A site that mixes exposed tryptophans and small strand residues with several arginines and aspartates poses an awkward problem: a binder has to cover the nonpolar patches without burying charges unpaired. Here that site belonged to a DUF317 domain-containing protein, and the binder was a helical minibinder of 63 residues. All structures and binding outcomes below were computed, and none was measured in an assay.

Target sequence: MTEHDRAGRQARPPTDPRNSWATWTTQSIISGPGGVTTAEIGPISGDLTVHTTWVDGEARLTVQYTGALDWYTVSGSPVPAPDETTARAIHQAMVNGVKTGRGASAPAPPADA

Starting binder: SEEERRRSAKEAIERMYREIRERAKEYGPDDEETRDLLAAVIIYARMEGIPDEELIRILKRAN

In silico complex, binder last:
Amino acid sequence: MTEHDRAGRQARPPTDPRNSWATWTTQSIISGPGGVTTAEIGPISGDLTVHTTWVDGEARLTVQYTGALDWYTVSGSPVPAPDETTARAIHQAMVNGVKTGRGASAPAPPADA
Amino acid sequence: SEEERRRSAKEAIERMYREIRERAKEYGPDDEETRDLLAAVIIYARMEGIPDEELIRILKRAN
């Protein structure tokens, strides 16, 4: 029985193990003071959207000013993630980090089981 | 290397898009999840440094 897509807007690929990948997008997160640290332009803050793509055992964390065309790499991305459940948790931790602000970077991968 | 990473990303994008095409055939081009998957592939490709022209060729080739 497949769980519903729940964390932001999750998109699920077919079940072929060689095609294991997933994505999540959480739009319109109001950042805390100091926002999120990005590789390309340093800290950004305000109304932000986070997008995560998990593929080949890595979660790639990106962020934009909501509605803009440009995306930026969250510092510390990509994050190792051995499965989709771990990658979803990483996405949610990033969303929570954005809300905290203070120049948030990519969350550490959860401790090995 | 970055070259190998980009090549691997292109291969991943091709797999992702093939799956998205299969979904579009089954559920129609206006299916919400199909649109979300396509948007995700576009974001991923950009962040992996794939030129927009090359991505467009991949998407158009499958259309």

The first variant, E19K with I43S, ranked far lower than the start. Binder Glu19 had touched target Pro14 and hydrogen-bonded to Trp21, while Ile43 had rested against target His51 and Trp71. No reliable pose emerged, and either the charge reversal or the lost hydrophobic bulk could have been responsible.

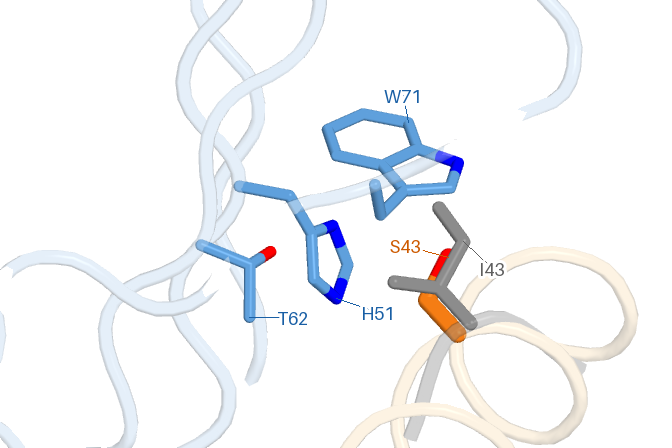
I43S overlaid on the earlier pose near target His51 and Trp71, with the old side chain gray, the new one orange and target residues blue. Dashes in these pictures mark polar contacts in a single prediction; only those that persist from model to model count as bonds in the text.

E19S, L37M and M47Y together improved the modelled interface and became the running best. Ser19 kept the hydrogen bond to target Trp21 and met Gln10. Met37 lay along target Gly8, Arg9 and Gln10, retaining leucine's contact with Trp21. Tyr47 gave up methionine's contacts with target Trp71 and Tyr72 but reached Arg60 and hydrogen-bonded to Ser77. Binder Arg23, Tyr27 and Glu33 also gained contacts along the target's N-terminal stretch, while Asp36 traded target Arg9 for Arg6. No single substitution could be credited.

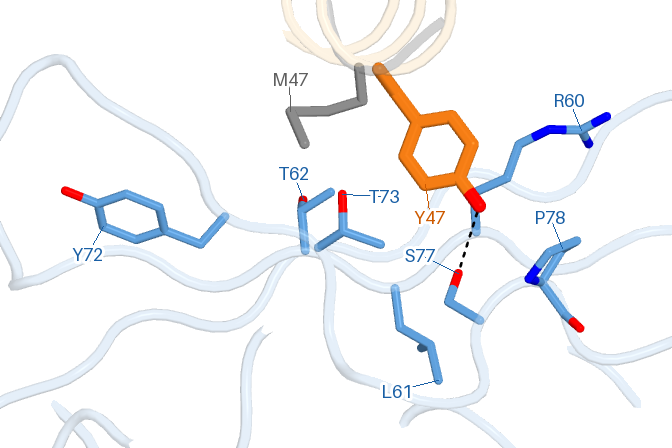
M47Y beside target Arg60, Thr62, Thr73 and Ser77.

With M16R and D36H, predicted affinity was much lower, and the binder had no dependable placement. Met16 had covered target Trp21 and Val55, and Asp36 had paired with target Arg6. Putting a charge on a nonpolar patch and removing a salt bridge were both plausible costs.

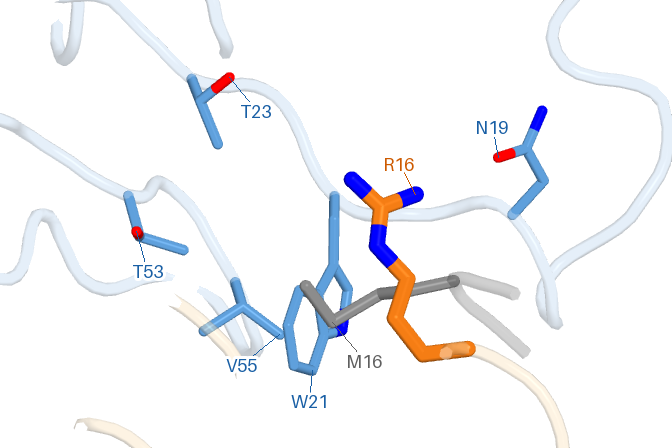
M16R near target Trp21 and Val55.

The variant carrying E33D and A40I was predicted to bind far more weakly. Glu33 had engaged both the backbone and the charge of target Arg9, and Ala40 had sat against target Thr23. Aspartate may have been too short, or isoleucine too bulky, but the pose was too uncertain to tell.

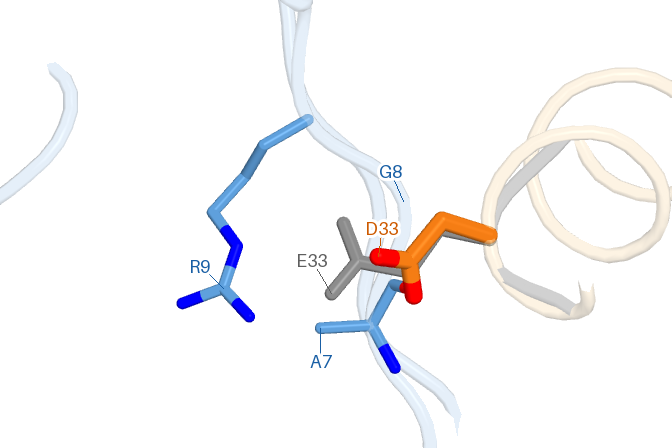
E33D overlaid on the earlier pose beside target Ala7, Gly8 and Arg9.

R23L plus E48N made the modelled interface deteriorate sharply. Leucine could not reproduce the hydrogen bond from binder Arg23 to the backbone of target Arg9, and neutral Asn48 only grazed target Arg60, formerly a salt-bridge partner. Binder Ser19, Tyr27 and Glu33 lost contacts too, although Tyr27 picked up Arg9.

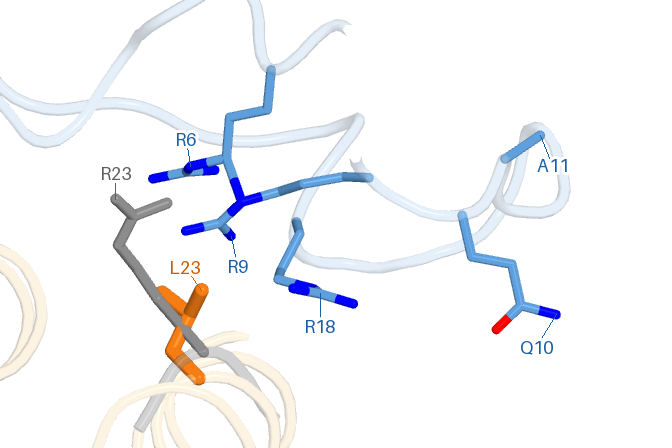
R23L near target Arg9, Ala11 and Arg18.

Combining E26Y, M37S and I43W gave a variant that ranked much lower. It removed Glu26's salt bridge to target Arg12, shortened the side chain that had spanned target Gly8 to Gln10 and Trp21, and put a large ring where Ile43 had met target His51 and Trp71. With no credible pose, the causes remained unresolved.

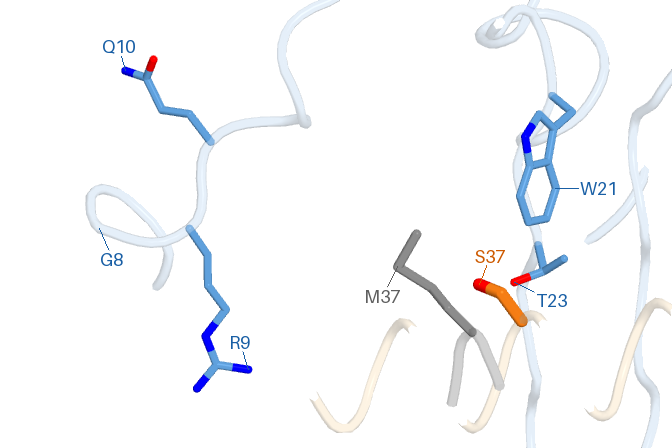
M37S beside target Gly8, Arg9, Gln10 and Trp21.

For R6H, D36E and Y44F, predicted binding was far worse. Binder position 6 had no stable contact before or after, and Glu36 lost aspartate's pairing with target Arg6. Phe44 still lay against target Thr53, Val55 and Arg60, so the contacts showed no clear role for the missing hydroxyl. Farther off, binder Arg23 released target Arg9 and Ala11.

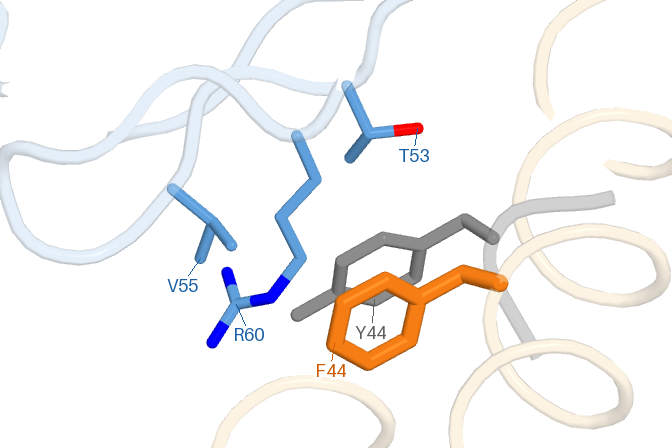
Y44F against target Thr53, Val55 and Arg60.

The pair I42P and R46K was predicted to bind better and became the running best. Arg46 had only brushed target Leu69, whereas Lys46 formed a salt bridge with target Asp70, and binder Arg15 added packing against target Asn19. Position 42 made no lasting contact as either residue. The new charge pair was the likelier explanation, though proline, which usually disrupts helices, might have adjusted the local backbone.

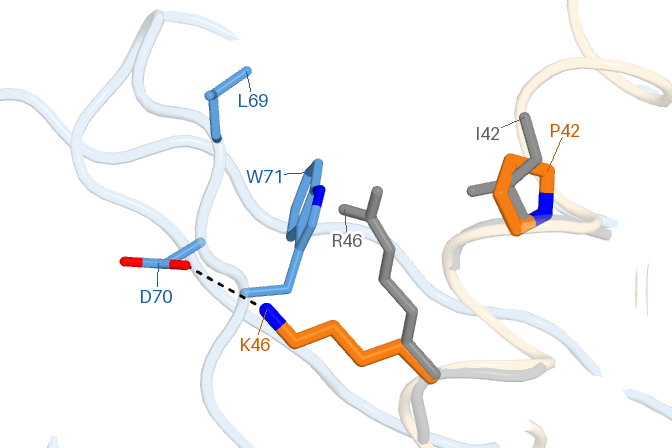
R46K and I42P, with target Leu69, Asp70 and Trp71.

S8K with D36E left predicted affinity about unchanged, so neither was kept. Lys8, like serine, scarcely reached target Asp56. Glu36 let go of target Arg6 and skimmed Thr23, and binder Arg15 and Arg23 each lost a hydrogen bond. Apparently the Arg6 salt bridge was dispensable in this setting.

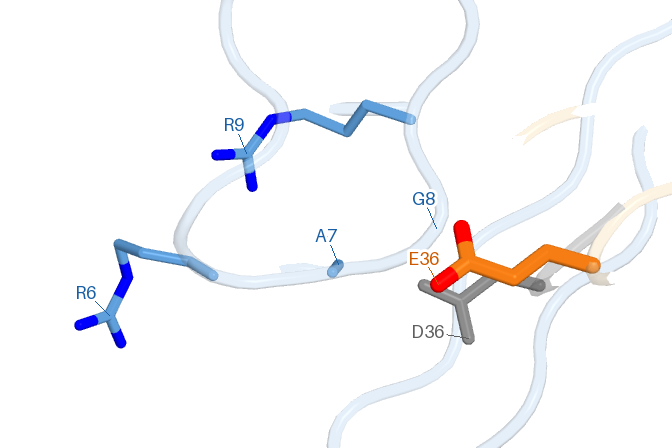
D36E near target Arg6 and Arg9.

A variant with R23T and E26H ranked about level and was not carried forward. Binder Thr23 left target Arg9 and Ala11 to hydrogen-bond with Arg18. His26 lost the salt bridge to target Arg12, but binder Glu33 picked it up. These exchanges may have offset the losses, which included binder Arg15's contacts with target Asn19.

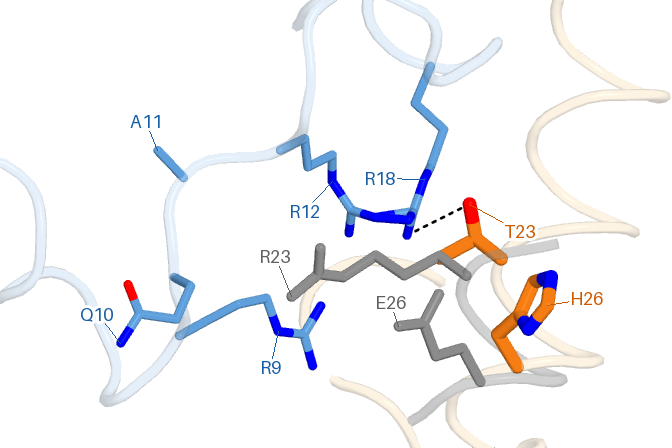
R23T and E26H near target Arg9, Arg12 and Arg18.

After R15S and E33H, the modelled interface deteriorated greatly and the binder shifted. Arg15 had held target Asn19 and Asp56, whereas serine hydrogen-bonded only to the backbone of target Arg18. His33 kept none of glutamate's contacts with target Ala7 and Arg9. Removing charged anchors from both helices probably allowed the movement.

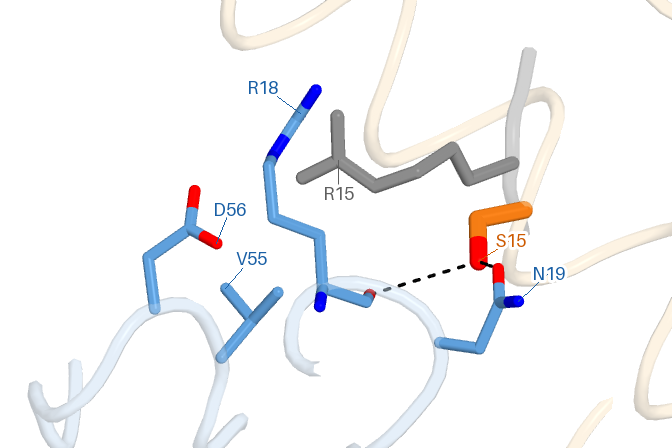
R15S near target Arg18, Asn19 and Asp56.

S8K, E32P and D36E together made no appreciable difference to predicted binding, and the running best stood. Neither Lys8 nor Pro32 held the target steadily. Glu36 again abandoned target Arg6, this time lightly touching Thr23, Trp24 and Thr25. Adding proline at this noncontacting position seemed to matter little.

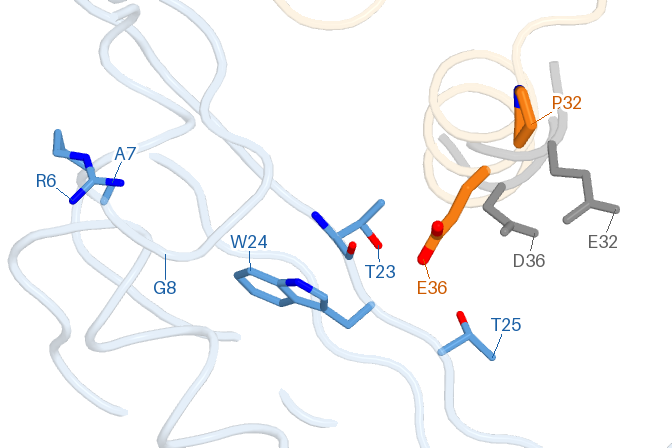
D36E and E32P, with target Arg6, Thr23, Trp24 and Thr25.

Predicted affinity was far lower with A40S and E48Q. Ser40 formed hydrogen bonds to target Thr23 and His51, but Gln48 lost the salt bridge to target Arg60, and binder Arg23 and Tyr27 lost contacts elsewhere. The resemblance to the E48N variant suggested that the charge mattered, although burying a serine hydroxyl also carries a desolvation cost.

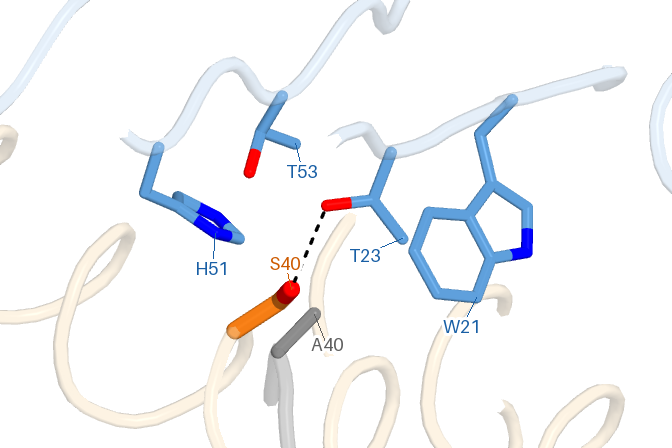
A40S beside target Thr23 and His51.

M16D, Y27E and I43E yielded a variant predicted to bind much worse, with no trustworthy pose. The original side chains had covered target Trp21 and Val55, Ala11, and His51 and Trp71, respectively. Carboxylates are costly to strip of water and were probably poor replacements on those surfaces.

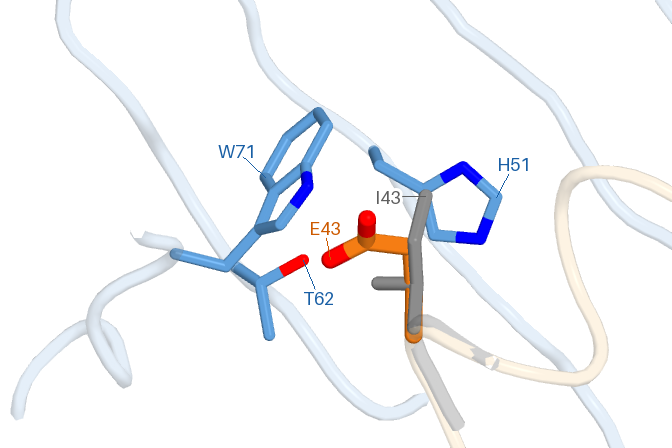
I43E overlaid on the earlier pose near target His51 and Trp71.

The R15Y and M16L variant ranked far lower and could not be placed with confidence. Tyrosine lacked the charge that had paired Arg15 with target Asp56. Leucine remained hydrophobic, but its branched shape may have suited target Trp21 and Val55 less well than flexible methionine.

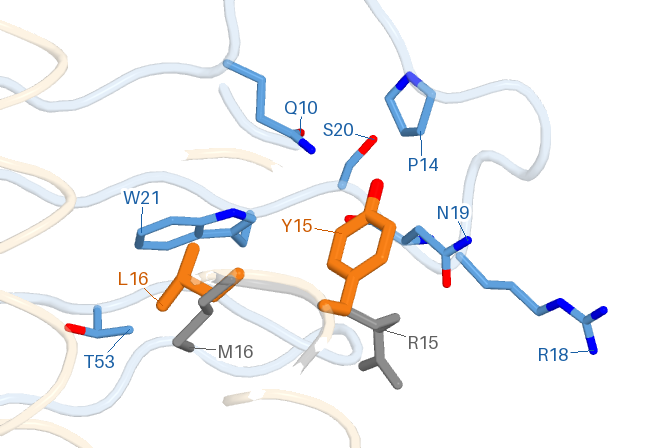
R15Y and M16L overlaid on the earlier pose near target Asn19 and Trp21.

With S8K and I20V, the binder was predicted to bind more tightly, and it became the running best. Lys8 remained at the fringe of target Asp56, and Val20 kept isoleucine's contact with target Trp21. Binder Ser19 now packed against Trp21 and hydrogen-bonded to target Gln10. The smaller valine may have let the helix settle closer, but neither substitution was tested alone.

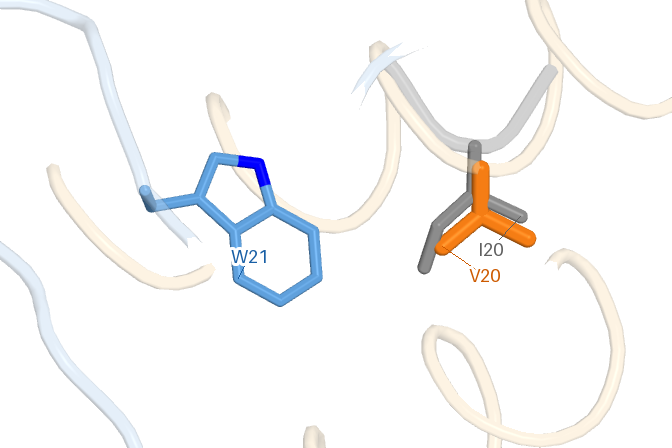
I20V against target Trp21.

That variant was the best overall, carrying S8K, E19S, I20V, L37M, I42P, R46K and M47Y. It ranked far higher than the start, and its interface was predicted with confidence.

Final binder: SEEERRRKAKEAIERMYRSVRERAKEYGPDDEETRDMLAAVPIYAKYEGIPDEELIRILKRAN

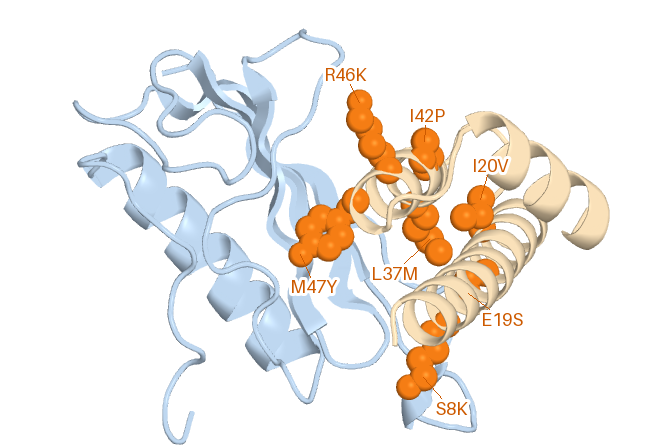
The final complex, with the target pale blue, the binder pale orange and side chains that differ from the start as orange spheres.

The predictions favored surrounding target Trp21 with binder Met16, Val20 and Met37, plus a small hydrogen-bonding Ser19. Along the second helix they favored small Ala40 against target Thr23, aliphatic Ile43 against His51 and Trp71, Tyr44 over Thr53 and Val55, and Tyr47 reaching Ser77. Around this packing, the preferred charges complemented the target's: binder Arg15 with Asp56, Lys46 with Asp70, Glu33 with Arg9 and Glu48 with Arg60. The contacts of binder Arg23, Glu26 and Asp36 appeared more negotiable.

The changes to avoid, according to the predictions, were charges at binder positions 16 and 43, polar or much larger replacements for Ala40 and Ile43, and neutralizing Arg15, Glu33 or Glu48. Every variant combined substitutions, so these preferences remained inferences about individual positions.